# Nanobody design against a bacterial MarR family regulator

A glutamate ends the target chain, its acidic side chain exposed at the edge of an otherwise mostly helical site. The target is a bacterial MarR family transcriptional regulator, and the binder is a 124-residue nanobody. Nothing here has been made or assayed, so all structures and binding effects are predictions.

Target: MEIDKVSLLILSILQESNATRPGTGMTLREIANEVNLSADRTYALITVSRKVWAMRDMGYVTSKLKTNKADMFYISAKGKEIREVLLSEE

Starting binder: QVQLQESGGGLVQTGGSLRLSCKASGRYIFLFTLAWSRQAPGKQREFVASIGIIRRRTYYSGSVKGRFTVSRDNAKETVYLQMNDLKPEDSAVYYCAAARDLGIPTDLSDYSYWGRGTQVTVSS

Backbone model:
């Protein structure tokens, strides 16, 4: 398993926020803000961003370029599946 | 494994306040939706309040909205229920519950883990 605790939190935030399709994504800043409101400690924006990018590379998160601004990120079907598998082990 | 333990129940006068706590432990407990329910004698267990992974996503039953506040502190692994303006009809055993695959459900059947409960008695 290569998905850590903060990455699972990111996937969960995307899912609970309905960031689940191209029209409903979240920016890295929005994701980091929600992580820091929900986690057991504070994480720097770059730390959260690197996890989002890594999950995009693994196919768990997808991005769409927003006109004139930051990419928007949303959870993929593969991301939903891995999240469910890892949480069911609890 | 997920474990839930309620505390803070007791006897309180009508119009009073009480704060319930639920220690909610588990490897990924901060990724669960947490909720409060209650059951009065002779009645079905009913939904009271829930709080999502995103802490601003809260839901309340109509009978408690405006009087009760749910909150969570993930560093302490604890969910709270602040109960203000208590009424005799709020008397019940209050239960803490958790679910991993829910948005913000008011359907108690979707909750997989349950605490043992804490008694709240509101006297006239």
């Amino acid at each position: 398993m290569e998905i850590d605790k903060v990455s699972l939190l990111i996937l969960s935030i995307l899912q609970e926020s309905n960031a689940t399709r191209p029209g409903t994504g979240m920016t890295l800043r929005e994701i980091a803000n929600e992580v820091n409101l929900s986690a057991d400690r504070t994480y720097a924006l770059i730390t959260v961003s690197r996890k989002v990018w890594a999950m995009r590379d693994m196919g768990y998160v997808t991005s769409k370029l927003k006109t004139n601004k930051a990419d928007m990120f949303y959870i993929s079907a593969k991301g939903k599946e891995i999240r469910e598998v890892l949480l069911s082990e609890e | 494994q997920v474990q839930l333990q309620e505390s803070g129940g007791g006897l309180v006068q009508t119009g009073g306040s009480l704060r319930l706590s639920c220690k909610a432990s588990g490897r990924y407990i901060f990724l669960f939706t947490l909720a409060w329910s209650r059951q009065a004698p002779g009645k079905q267990r009913e939904f009271v309040a829930s709080i999502g992974i995103i802490r601003r996503r809260t839901y309340y039953s109509g009978s408690v909205k405006g009087r009760f506040t749910v909150s969570r502190d993930n560093a302490k692994e604890t969910v709270y229920l602040q109960m203000n303006d208590l009424k005799p009809e709020d008397s019940a055993v209050y239960y803490c519950a958790a679910a991993r695959d829910l948005g913000i459900p008011t359907d108690l059947s979707d909750y997989s883990y349950w605490g043992r409960g804490t008694q709240v008695t509101v006297s006239s």

Numbering runs sequentially along each chain, without an antibody scheme. At the start, the binder's CDR1 lies against target K5, L8, L9, L87 and the terminal E90. CDR2 meets target S12, E16, E34 and S38, while CDR3 sits by target R83, E84, L87 and S88. Mutations are always in the binder, and each trial is compared with the baseline, the best design so far.

## The target's C-terminal helix and tail

Predicted binding after D101R+L102M improves greatly. Binder D101 puts a negative charge close to target E84, whereas arginine packs against that glutamate and forms a salt bridge. Binder L102 has no stable contact, but methionine reaches target S12, Q15, E16 and R83. Relieved repulsion and added packing may both contribute, and the pair becomes the baseline.

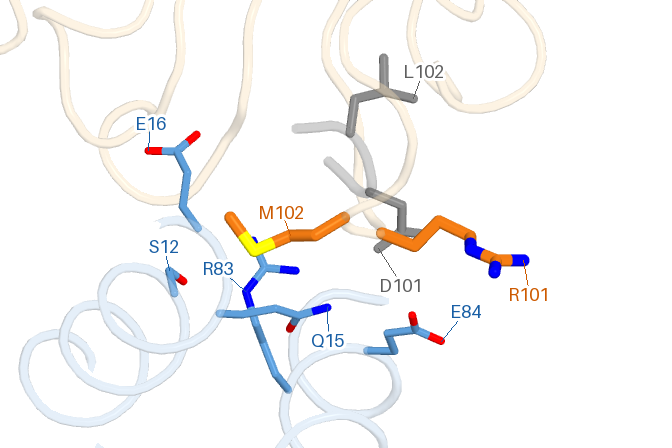
D101R+L102M beside target S12, Q15, E16, R83 and E84, with old side chains gray, new ones orange and target residues blue. Only one of the repeated predictions is pictured each time, with dashes for its possible hydrogen bonds; the text follows the consensus of the predictions, so the two can differ.

When you put F32E+R55P into the binder, predicted affinity falls sharply. In the baseline, binder F32 rests on target L87 and binder R55 only grazes target L37. The variant has no reliable docked structure to inspect. Glutamate may be unwelcome near the acidic tail, and proline may distort CDR2.

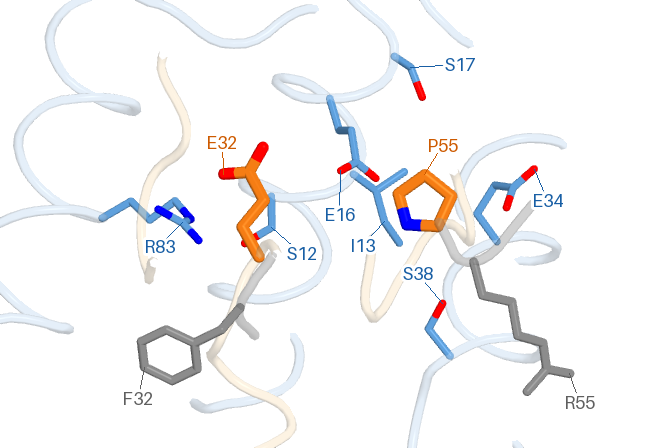
F32E+R55P overlaid on the earlier design's pose, with target S12, E16, E34, S38 and R83.

The R27S+R101M variant is predicted to bind far worse. Binder R27 gives up a salt bridge with target E89, leaving a serine that just brushes target E90. Methionine at 101 retains neither the packing nor the salt bridge with target E84. Removing these positive charges from an acidic surface probably explains the drop.

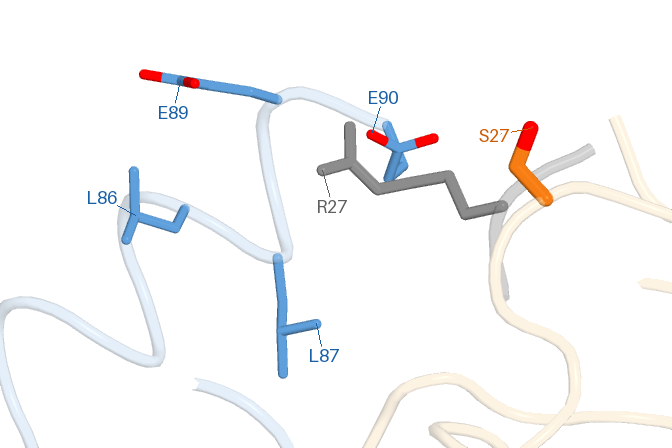
R27S near target L86, L87, E89 and E90.

When Y28W+R100K is modeled, the complex is about as stable as before. Tryptophan packs against target K5 just as tyrosine does. Lysine keeps the backbone hydrogen bond to target R83 and trades arginine's packing on target L87 and S88 for a hydrogen bond to S88. Both are conservative substitutions, and neither is carried forward from this trial.

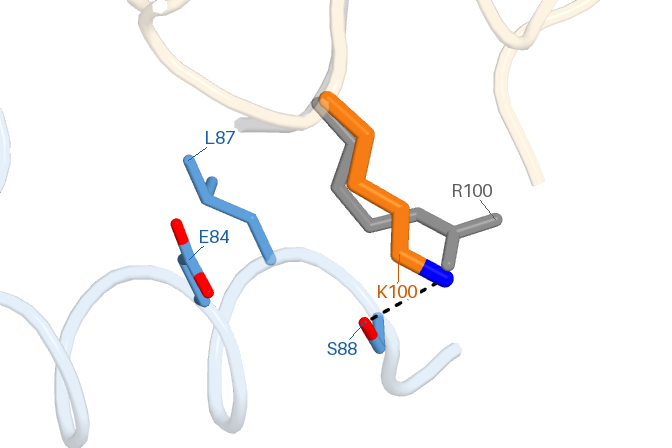
R100K beside target E84, L87 and S88.

What L31N+R100K does to predicted binding is reduce it. Asparagine at 31 keeps leucine's packing on target L8 and L9 and adds hydrogen bonds to target S12 and the L9 backbone, but no longer reaches target L87. Lysine at 100 now only skims target R83, L87 and S88. A looser hold on the C-terminal helix may outweigh the polar gains.

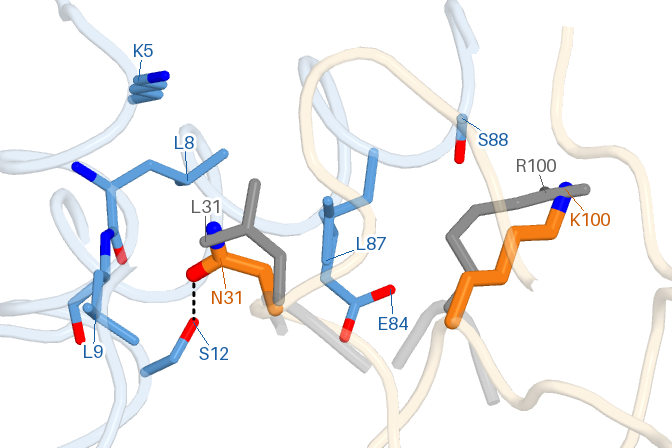
L31N+R100K with target L8, L9, S12, L87 and S88.

## The aromatic residues of CDR1 and the CDR2 loop

Modeled binding after Y28W+R56G deteriorates. Tryptophan extends the contact at 28 from target K5 to L8, L87 and E90. Glycine, however, removes binder R56's salt bridge with target E34, and binder N74 loses its hydrogen bond to the target S38 backbone. Losses on the CDR2 side seem the likelier cause.

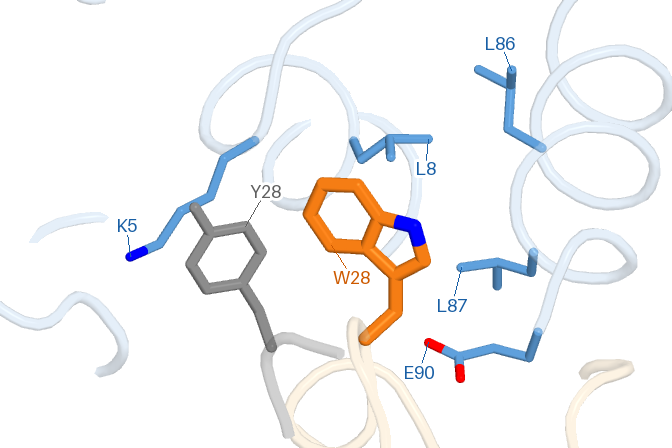
Y28W among target K5, L8, L86, L87 and E90.

With Y28W+I54G in the binder, expected affinity falls. Tryptophan again adds target L8 and L87 to its contacts. Binder I54 packs against target E16 and hydrogen-bonds to it through the backbone, while glycine does neither. A more flexible CDR2 may be shifting the fit, since binder M102 also leaves target S12 and R83.

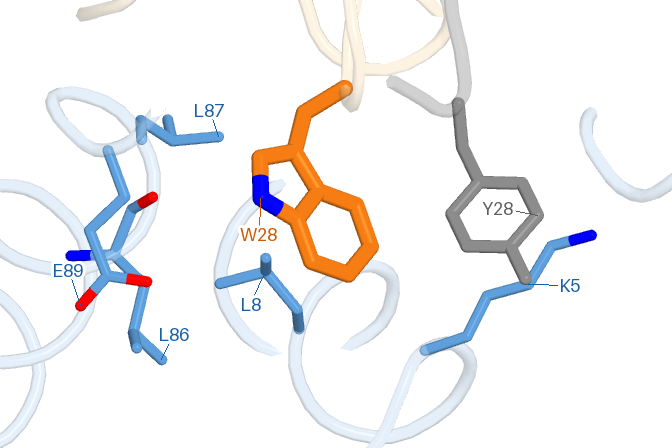
Y28W against target K5, L8, L86, L87 and E89.

For the Y28G+F30M variant, the modeled interface binds worse. Glycine gives up tyrosine's contact with target K5. Methionine keeps phenylalanine's packing on target K5 and L9 and exchanges target D40 for A39. Binder L31 also loses its backbone hydrogen bond to target R83, suggesting that these aromatic rings help position the loop.

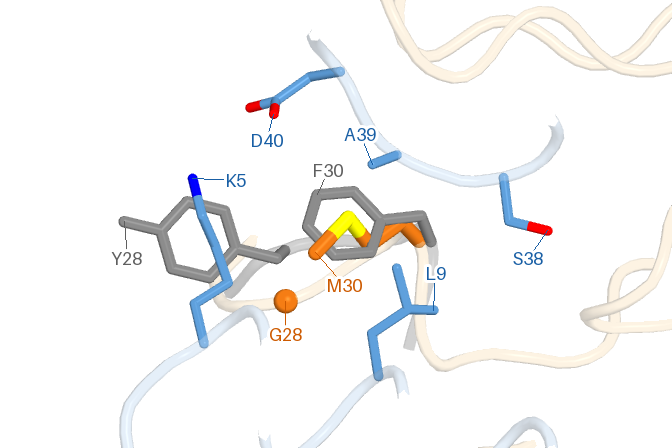
Y28G+F30M near target K5, L9, S38, A39 and D40.

When F32L+R55K is modeled, the complex is destabilized. Leucine does not maintain phenylalanine's contact with target L87, and lysine, like arginine, hardly reaches target L37. In CDR3, binder R101 loses its salt bridge with target E84. The smaller side chain at 32 may leave that neighboring loop less supported.

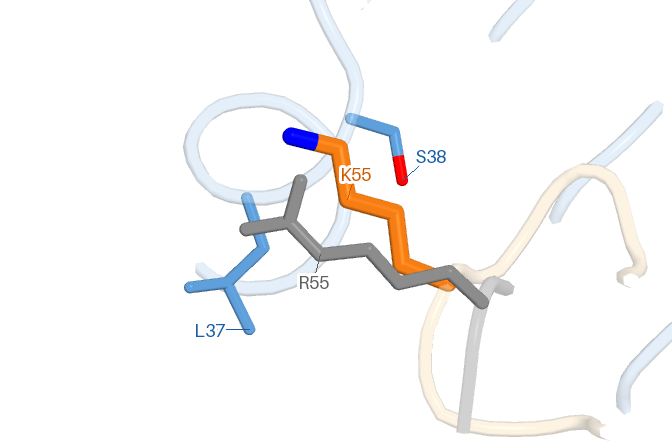
R55K beside target L37 and S38.

The computed effect of I54Y+Y113L is a large loss of binding. In the baseline, binder I54 sits against target E16, and binder Y113 makes only glancing contact with target L87. The variant cannot be placed with confidence. Tyrosine may crowd the helix around target E16, or leucine may unsettle CDR3, but no contacts are available to distinguish these explanations.

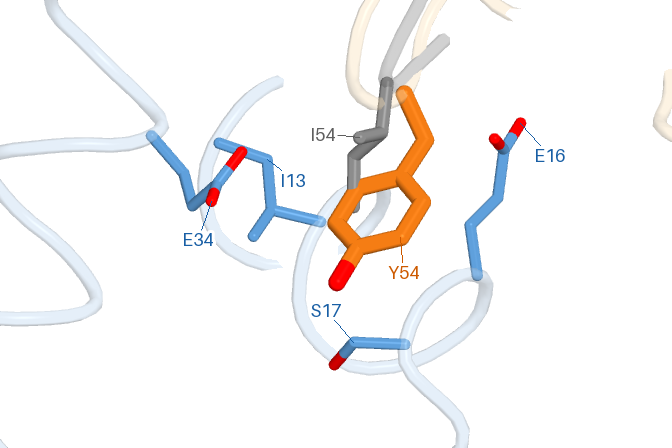
I54Y near target I13, E16, S17 and E34.

## CDR1 and its neighbors across the target helices

Predicted binding after L31N+F32R improves. Asparagine replaces leucine's packing on target L9 and L87 with hydrogen bonds to target S12 and the L9 backbone, while staying against L8. Arginine keeps phenylalanine's packing on target L87, hydrogen-bonds to its backbone and forms a salt bridge with target E90. Binder Y28 also shifts from target K5 toward L86, L87 and E90.

L31N accompanies a loss when paired with R100K, so its value may depend on its partners, with R32 perhaps making up for the lost L87 contact. Both mutations enter the baseline.

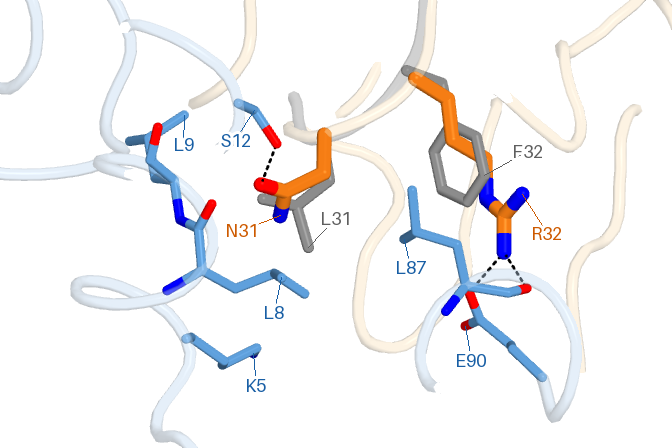
L31N+F32R with target L8, L9, S12, L87 and E90.

Put Y28L+R55L into the binder and predicted affinity falls steeply. Baseline Y28 now packs against target L8, L86, L87 and E90, while binder R55 hydrogen-bonds to the target L37 backbone. The variant gives no trustworthy pose. Leucine may cover too little surface at 28, and its side chain cannot donate a hydrogen bond at 55.

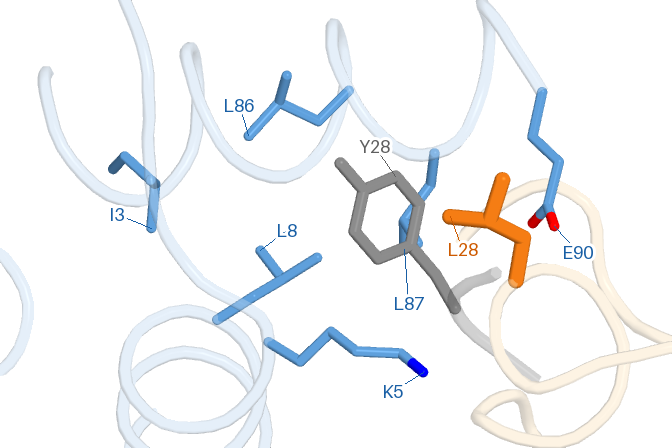
Y28L overlaid on the earlier design's pose, with target K5, L8, L86, L87 and E90.

The R55M+M102P variant is expected to bind worse. Methionine at 55 trades arginine's hydrogen bond to the target L37 backbone for packing on target S38. Proline gives up binder M102's packing on target Q15 and E16, and binder N31 loses its backbone hydrogen bond to target R83. Proline's rigid ring may be a poor fit for this part of CDR3.

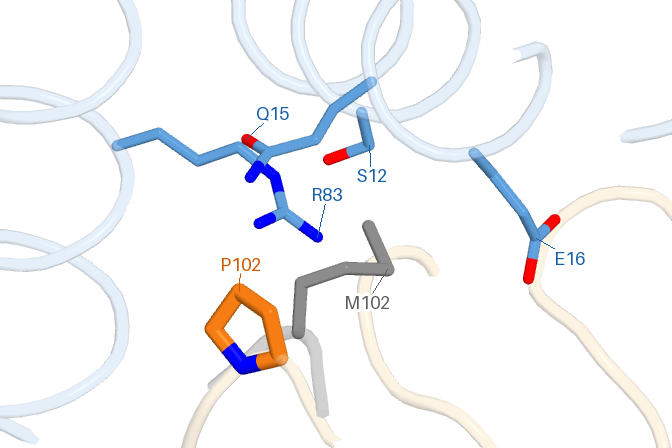
M102P near target S12, Q15, E16 and R83.

When I29P+I53K is modeled, the complex is strongly destabilized, and no dependable arrangement emerges. Binder I29 has little contact with the target, but I53 packs against target S12 and E16 and makes backbone hydrogen bonds to target E16 and S38. Burying a lysine there could be costly even beside a glutamate, and proline could reshape CDR1.

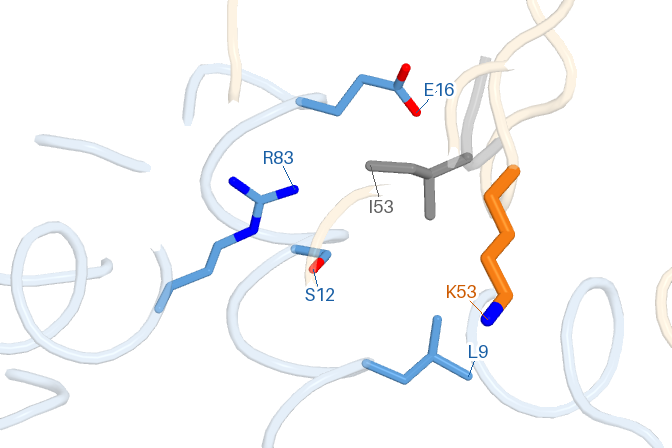
I53K overlaid on the earlier design's pose, with target L9, S12, E16 and R83.

What Y28S+I54L does to predicted binding is reduce it greatly. Serine abandons tyrosine's contacts with target L8, L86, L87 and E90 and merely brushes target K5. Leucine preserves isoleucine's contacts with target I13 and E16 and also reaches target E34. With position 54 still engaged, the missing ring at 28 is the more plausible cause.

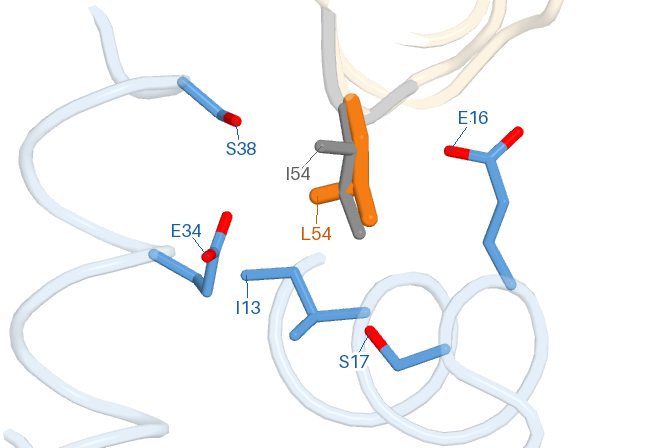
I54L beside target I13, E16, S17, E34 and S38.

Computed binding after Y28W+M102T improves. Tryptophan keeps tyrosine's contacts and adds a hydrogen bond to the target L86 backbone, as its indole NH allows. Threonine exchanges methionine's packing on target Q15 and E16 for hydrogen bonds to target R83 and E84. Both appear to suit the polar groups along the C-terminal helix, although their contributions cannot be separated. The pair becomes the baseline.

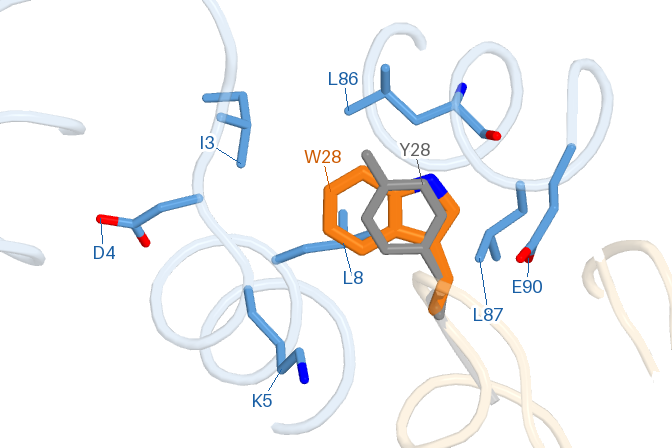
Y28W among target K5, L8, L86, L87 and E90.

With W28Y+F30Y in the binder, predicted affinity falls. Tyrosine at 28 still packs against the target leucines but loses the hydrogen bond to target L86 and the contacts with E90. Tyrosine at 30 rests on target D40 just as phenylalanine does. Binder V2 and Y113 also let go of target E90, which points to a weaker hold on the tail. The baseline stays.

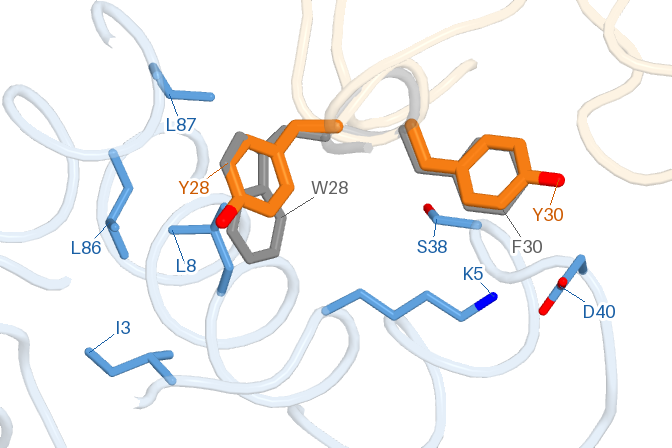
W28Y+F30Y with target K5, L8, D40, L86 and L87.

## The whole interface

The best design carries Y28W+L31N+F32R+D101R+L102T relative to the start. It is predicted to bind far better than the starting nanobody, with a confidently modeled interface.

Final binder: QVQLQESGGGLVQTGGSLRLSCKASGRWIFNRTLAWSRQAPGKQREFVASIGIIRRRTYYSGSVKGRFTVSRDNAKETVYLQMNDLKPEDSAVYYCAAARRTGIPTDLSDYSYWGRGTQVTVSS

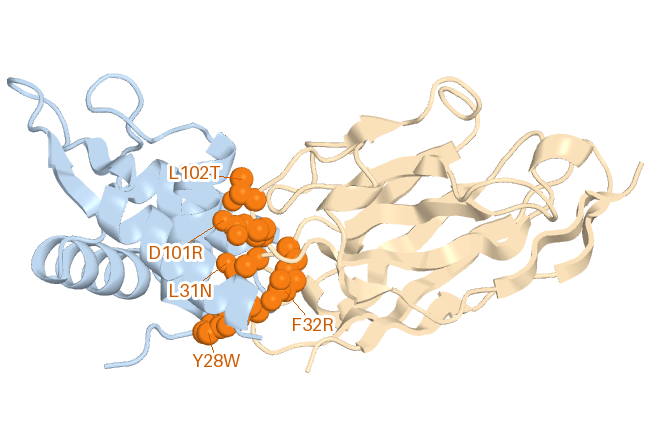
The final complex, with the target pale blue, the binder pale orange and side chains that differ from the start shown as orange spheres.

The predictions favor a large aromatic residue at binder position 28, ideally tryptophan in this setting, to cover target L8, L86 and L87. They also favor positive charge toward the acidic C-terminal region, with arginine at 27, 32 and 101, although only R32 shows a salt bridge in the final model. Small polar side chains suit 31 and 102, where asparagine meets target S12 and threonine meets target R83 and E84. F30 and R100 supply packing on target D40 and S88.

In CDR2, the favored design keeps isoleucine at 53 and 54 against target E16, and arginine at 56 opposite target E34. Because mutations come in pairs, these preferences are inferences. The predictions argue against small or aliphatic residues at 28, acidic residues at 32 or 101, lysine at 53, tyrosine at 54, and glycine or proline substitutions in the contacting loops.